# Tuning a minibinder against a UPF0102 protein

The target is A3A32_00280, a UPF0102 family protein from the Parcubacteria group.

Target sequence: MPAVQGIGEMGEKIAADYLRKTGCKIIEKNYGGKFSSGLIGGEIDIIAKKNGVIHFVEVKSSAAKNPPAEDYFPPEARVNEAKEKRLIKTALLWLTRHRMPLDSKWQIDILSCVIDAETLKAKIRYFPNAIAARF

Starting binder, 78 residues: MEEDLSPEEQARARVRRILRRQKRLGVILSREELLLHYRLQRPKVYKDFVRAAGSEEAADRRYLEIVDEVKRELGIED

The site runs from a target helix (Lys85 to Thr96) through a loop (Arg99 to Ser104) to a strand bearing Trp106, with Ala132 and Phe135 nearby. The binder faces it with its first two helices and their connecting loop.

All structures and outcomes here are computed, and none has been tested by experiment. Each variant is compared with the baseline, the best design so far.

## 1. What happens with leucine 36 to glutamine and histidine 37 to phenylalanine?

Result: The variant is a poorer predicted binder, with no reliable pose. In the baseline's second helix, Leu36 only grazes target Thr96, while His37 rests against Thr96, Pro101 and Leu102 and hydrogen-bonds to the backbone of Met100 and Leu102. Phenylalanine's side chain cannot make such bonds, a plausible cause.

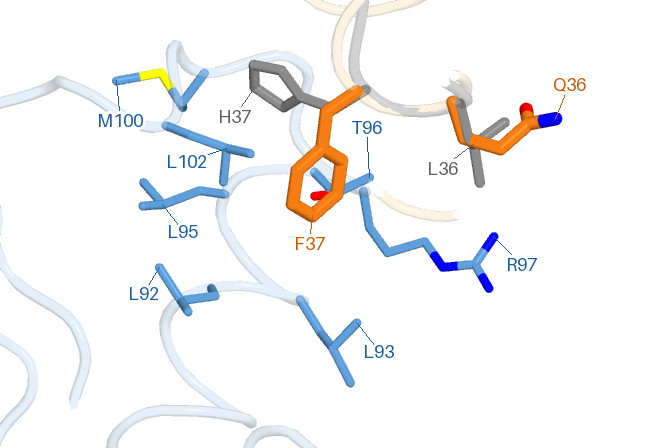
Phe37 and Gln36 overlaid on the baseline pose near target Thr96, Met100 and Leu102, with old side chains gray, new ones orange and target residues blue. Here and below, any dashes link polar atoms that lie close in one sampled model; the text goes by what most predictions agree on, which may be fewer bonds.

## 2. How do arginine 21 to tyrosine and leucine 25 to tyrosine fare?

Result: The modelled interaction gets weaker, and the binder's placement becomes uncertain. Both positions are in the first helix. Arg21 lies against target Trp106 and hydrogen-bonds to the backbone of Ser104 and Trp106, while Leu25 nestles among Ile88, Trp106 and Ala132. The stiff rings may fit neither role.

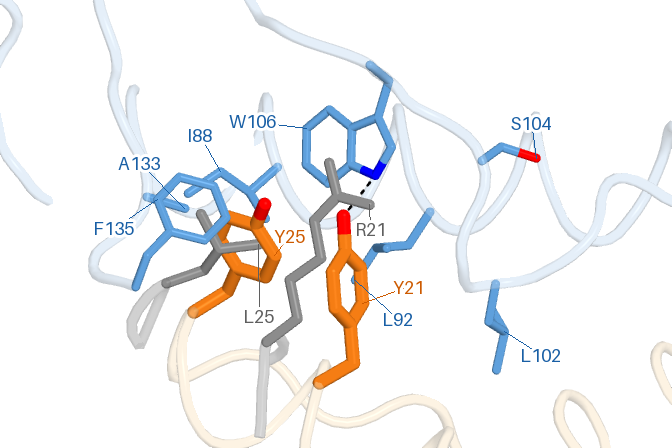
Tyr21 and Tyr25 near target Ile88, Ser104 and Trp106.

## 3. What about arginine 24 to tryptophan and glutamate 33 to glutamine?

Result: The pair is computed to be unfavorable, leaving no dependable complex. Arg24, in the first helix, leans on target Phe135, and Glu33, in the second, forms a salt bridge with Lys89. Glutamine keeps the shape but drops the charge that bridge needs. Tryptophan's bulk could also contribute.

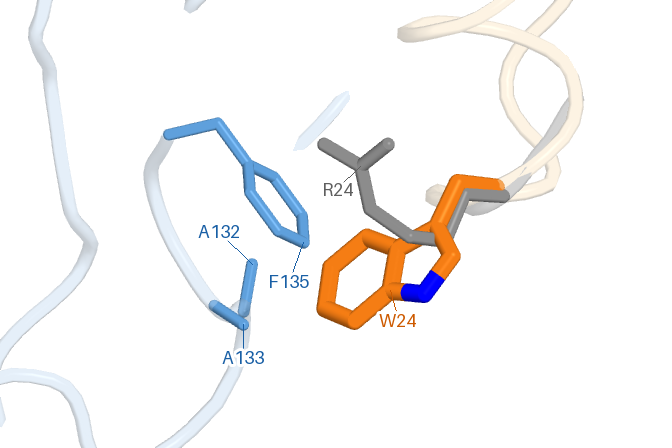
Trp24 overlaid on the baseline pose beside target Ala132, Ala133 and Phe135.

## 4. What comes of glutamate 33 to leucine and glutamine 41 to methionine?

Result: Predicted binding weakens, and no convincing arrangement emerges. Leucine cannot replace Glu33's charge pairing with target Lys89. Farther along the second helix, methionine removes the polar amide of Gln41, which sits against target Pro101. Either substitution could be responsible.

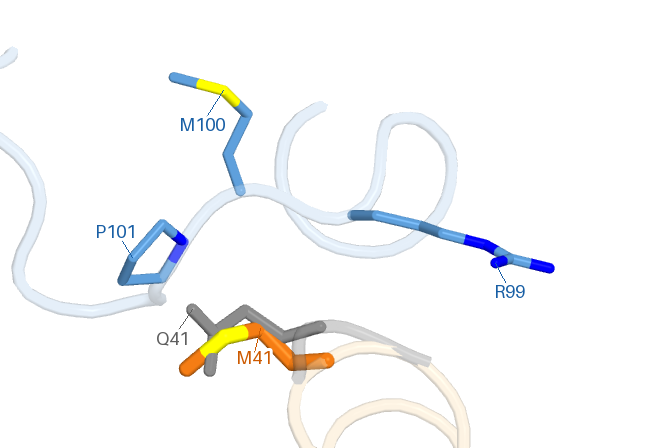
Met41 beside target Arg99, Met100 and Pro101.

## 5. How does the binder take arginine 21 to glutamate and glutamine 22 to asparagine?

Result: This is a poorer predicted binder whose position is unresolved. Arg21 can donate hydrogen bonds to the target's backbone carbonyls, which a charged glutamate cannot do. Next door, the shorter asparagine may fall short of target Leu92, which Gln22 touches.

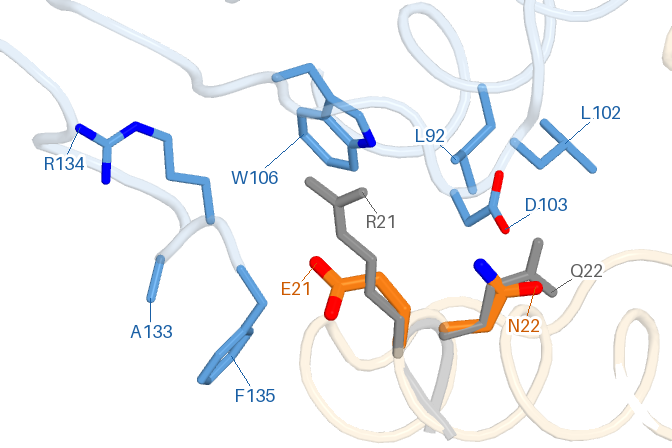
Glu21 and Asn22 overlaid on the baseline pose near target Leu92, Asp103 and Trp106.

## 6. What follows from leucine 29 to phenylalanine and glutamate 33 to aspartate?

Result: The modelled interaction gets weaker, with no trustworthy pose. Leu29, in the binder's loop, fits among target Lys89, Leu92 and Leu102, where a ring may be too large. Aspartate keeps Glu33's charge but has less reach toward Lys89. These conservative substitutions suggest that geometry matters here.

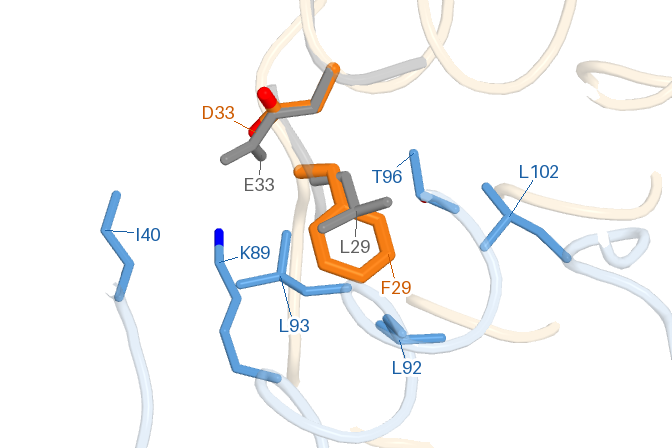
Phe29 and Asp33 overlaid on the baseline pose near target Lys89, Leu92 and Leu102.

## 7. How do valine 27 to methionine and glutamate 33 to histidine compare?

Result: They are computed to be unfavorable, and the docking is uncertain. The loop's compact Val27 sits against target Lys85, Ile88 and Lys89, where a longer methionine may fit awkwardly. Histidine, meanwhile, offers Lys89 no negative charge. Every variant replacing Glu33 has fared worse, though always with a second substitution.

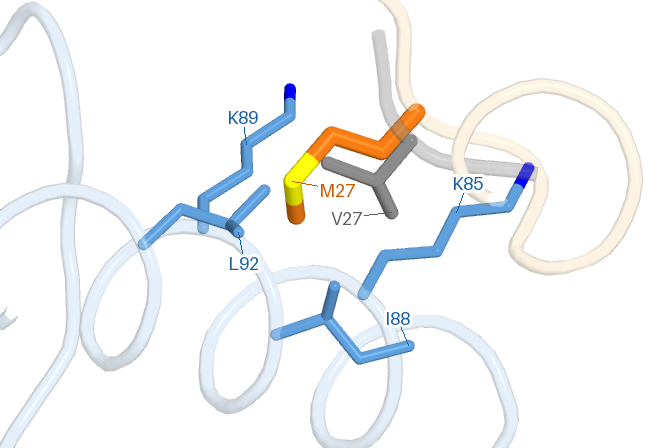
Met27 near target Lys85, Ile88, Lys89 and Leu92.

## 8. What happens with arginine 24 to leucine and leucine 36 to glutamine?

Result: Predicted binding is about the same, so the baseline stays. Leu24 rests on target Phe135 as arginine did, and Gln36 gives up only a marginal touch on Thr96. Since Gln36 is tolerated here, Phe37 becomes the likelier cause of variant 1's outcome.

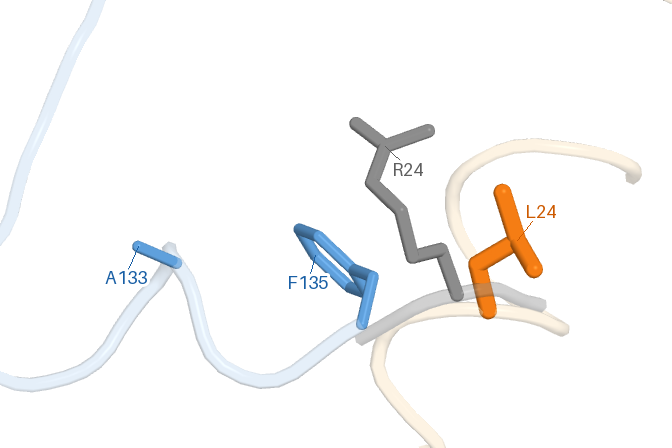
Leu24 beside target Ala133 and Phe135.

## 9. What about leucine 29 to arginine and leucine 40 to asparagine?

Result: The variant is a poorer predicted binder and finds no settled position. Arginine brings positive charge to Leu29's largely greasy niche, right beside target Lys89. In the second helix, asparagine shrinks the nonpolar surface that Leu40 lays against target Arg99. Both could be costly.

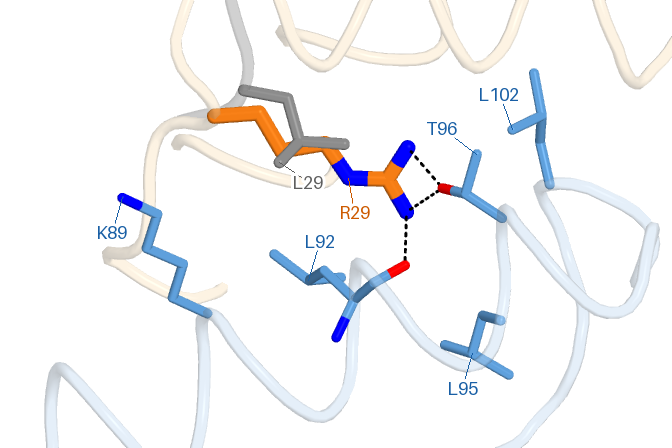
Arg29 among target Lys89, Leu92 and Leu102.

## 10. How do histidine 37 to asparagine and glutamine 41 to asparagine fare?

Result: The modelled interaction gets stronger, and this variant becomes the baseline. Asn37 keeps histidine's packing and its hydrogen bonds to the backbone of target Met100 and Leu102, and adds one to Thr96. Where Gln41 met only Pro101, Asn41 also touches Arg99 and Met100 and bonds to the Met100 backbone. Short amides seem to suit this loop's exposed backbone, though the credit cannot be divided.

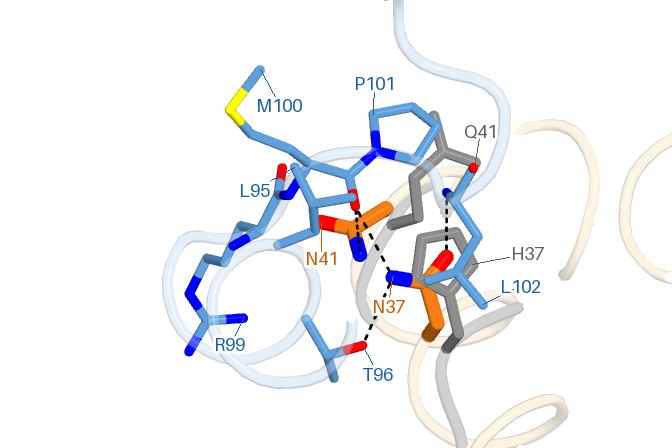
Asn37 and Asn41 along target Thr96, Arg99, Met100, Pro101 and Leu102.

## 11. What comes of arginine 24 to glutamine and asparagine 41 to lysine?

Result: The pair is computed to be unfavorable. Gln24 skims target Phe135, just as Arg24 does in this baseline. Lys41 keeps Pro101 but loses Arg99 and Met100, including the backbone hydrogen bond. That makes position 41 the likelier cause, perhaps because a long, positive side chain sits poorly near Arg99.

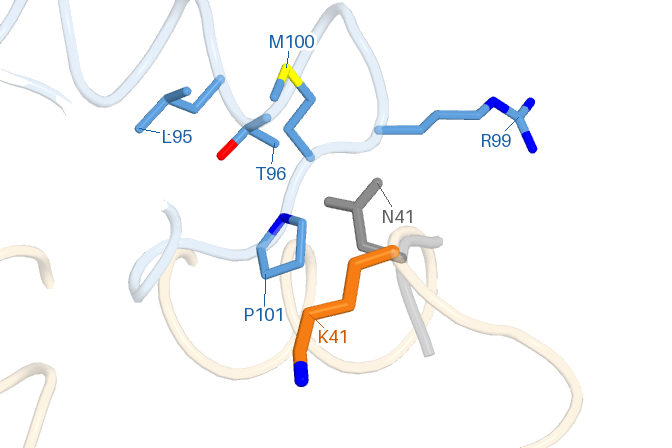
Lys41 near target Arg99, Met100 and Pro101.

## 12. What follows from arginine 17 to glutamine and leucine 40 to histidine?

Result: Predicted binding gets weaker. Arg17, in the first helix, forms a salt bridge with target Asp103, which neutral Gln17 hardly reaches. Leu40 only brushes Thr96 and Arg99 in this baseline, and His40 keeps a faint contact with Arg99. The lost salt bridge is the more obvious explanation.

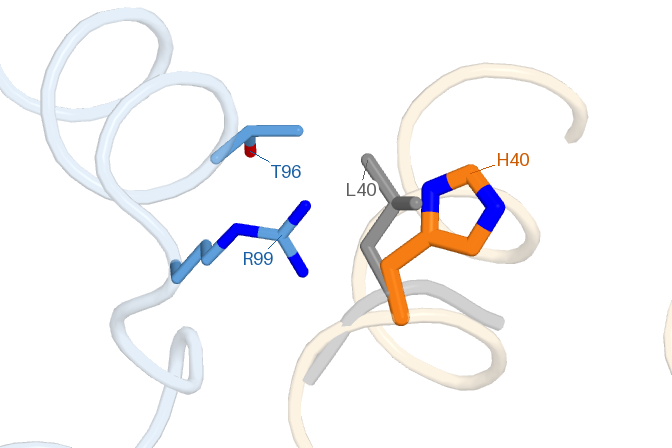
His40 beside target Thr96 and Arg99.

## 13. How does the binder take arginine 24 to glutamate and proline 43 to glutamate?

Result: This is a far better predicted binder and becomes the baseline, keeping both asparagines. Neither glutamate holds a steady target contact; previously Arg24 just grazed Phe135 and Pro43 had no lasting partner. Elsewhere, binder Leu40 settles against target Thr96 and Arg99, and binder Lys44 gains a hydrogen bond to the Arg99 backbone.

Direct contacts at the substituted positions do not explain the gain. Removing proline may let the second helix sit better, or added negative charge may suit this lysine- and arginine-bearing site.

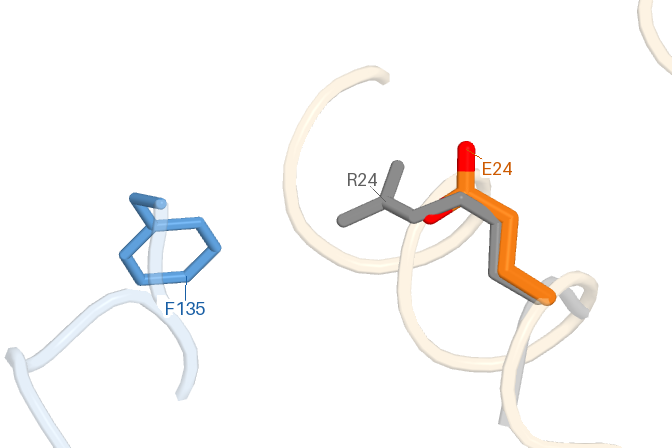
Glu24 near target Phe135.

## 14. What happens with arginine 14 to glycine and arginine 21 to histidine?

Result: The modelled interaction gets much weaker. Gly14 loses the salt bridge that Arg14 makes with target Asp103 in this baseline, and may loosen the first helix. His21 touches Trp106 and Phe135 but lacks arginine's hydrogen bond to the Trp106 backbone.

The second helix's contacts change too. Binder Asn41 regains Arg99 and its Met100 backbone bond, and Arg42 meets Pro101. However, Leu40 leaves Thr96, Val45 leaves Pro101, and Lys44 loses its bond to Arg99.

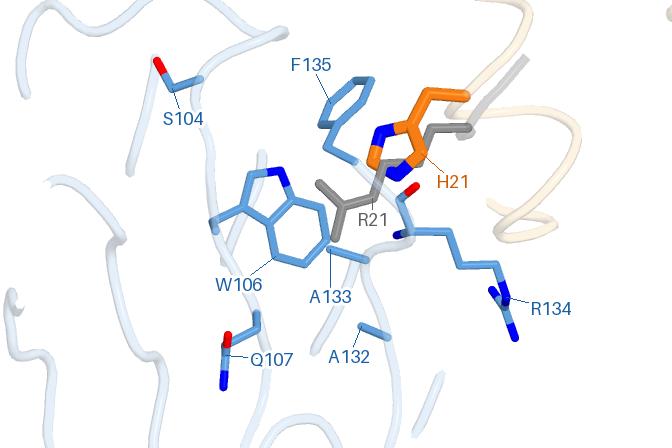
His21 near target Ser104, Trp106 and Phe135.

## 15. What about arginine 14 to tryptophan and leucine 29 to tyrosine?

Result: The pair is computed to be strongly unfavorable, and no credible pose remains. Tryptophan cannot pair charges with target Asp103 as Arg14 does. Tyrosine may crowd Leu29's niche among Lys89, Leu92 and Leu102, consistent with the other larger side chains tried there.

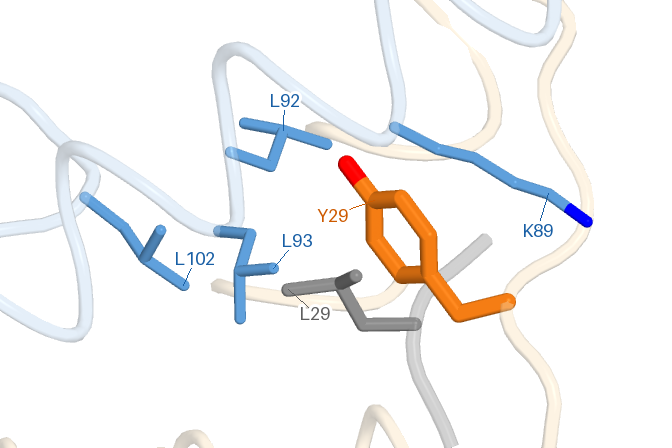
Tyr29 among target Lys89, Leu92 and Leu102.

## 16. How do leucine 40 to lysine and asparagine 41 to valine compare?

Result: Predicted binding is essentially unchanged, and the baseline stays. Lys40 keeps leucine's contacts with target Thr96 and Arg99 but brings a like charge close to Arg99. Val41 touches Arg99, Met100 and Pro101, whereas Asn41 here meets only Pro101. Binder Asn37 loses its bond to the Leu102 backbone, so gains and losses may cancel.

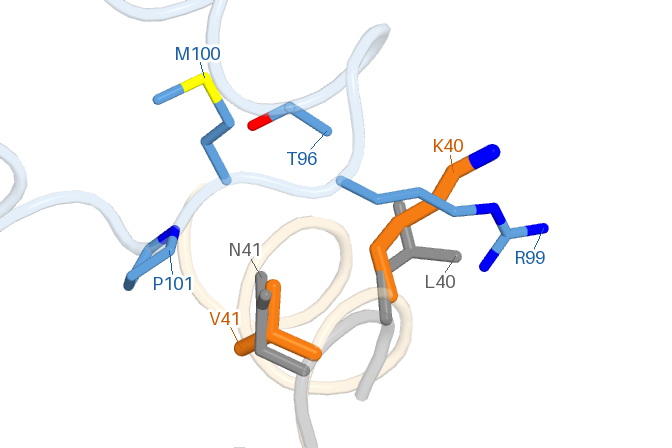
Lys40 and Val41 near target Thr96, Arg99, Met100 and Pro101.

## What this target wants

Variant 13 is the best design, a far better predicted binder than the start, with a confidently modelled interface. It carries arginine 24 to glutamate, histidine 37 to asparagine, glutamine 41 to asparagine and proline 43 to glutamate.

Final sequence: MEEDLSPEEQARARVRRILRRQKELGVILSREELLLNYRLNREKVYKDFVRAAGSEEAADRRYLEIVDEVKRELGIED

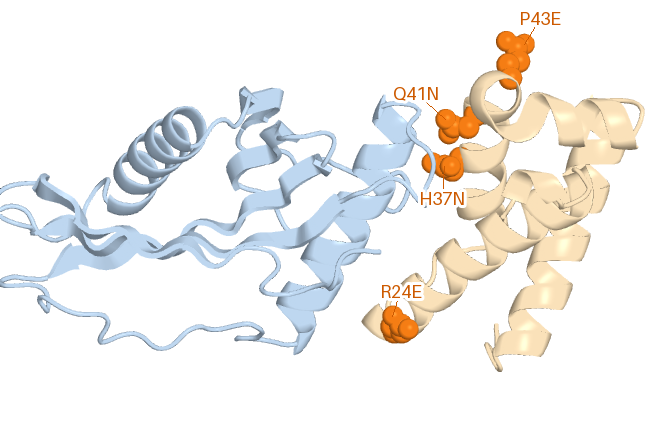
The final complex, with the target pale blue, the binder pale orange and side chains that differ from the start as orange spheres.

Because substitutions came in pairs, advice about single positions is inference. The predictions favor modestly sized nonpolar side chains in the middle of the interface: binder Leu25, Val27 and Leu29 against target Ile88, Leu92, Leu102 and Trp106. Around them, they favor positive Arg14 and Arg17 facing target Asp103, negative Glu33 facing Lys89, and Arg21 reaching the Trp106 backbone.

Along the target's loop, the predictions favor a small hydrogen-bonding side chain at binder position 37 and a compact one at 41, supported by Leu40 and Lys44. Glutamates at 24 and 43 are favored together, despite making no steady contact.

The predictions argue against breaking the salt bridges, replacing Arg21, enlarging positions 25, 27 or 29, and placing phenylalanine at 37 or lysine at 41.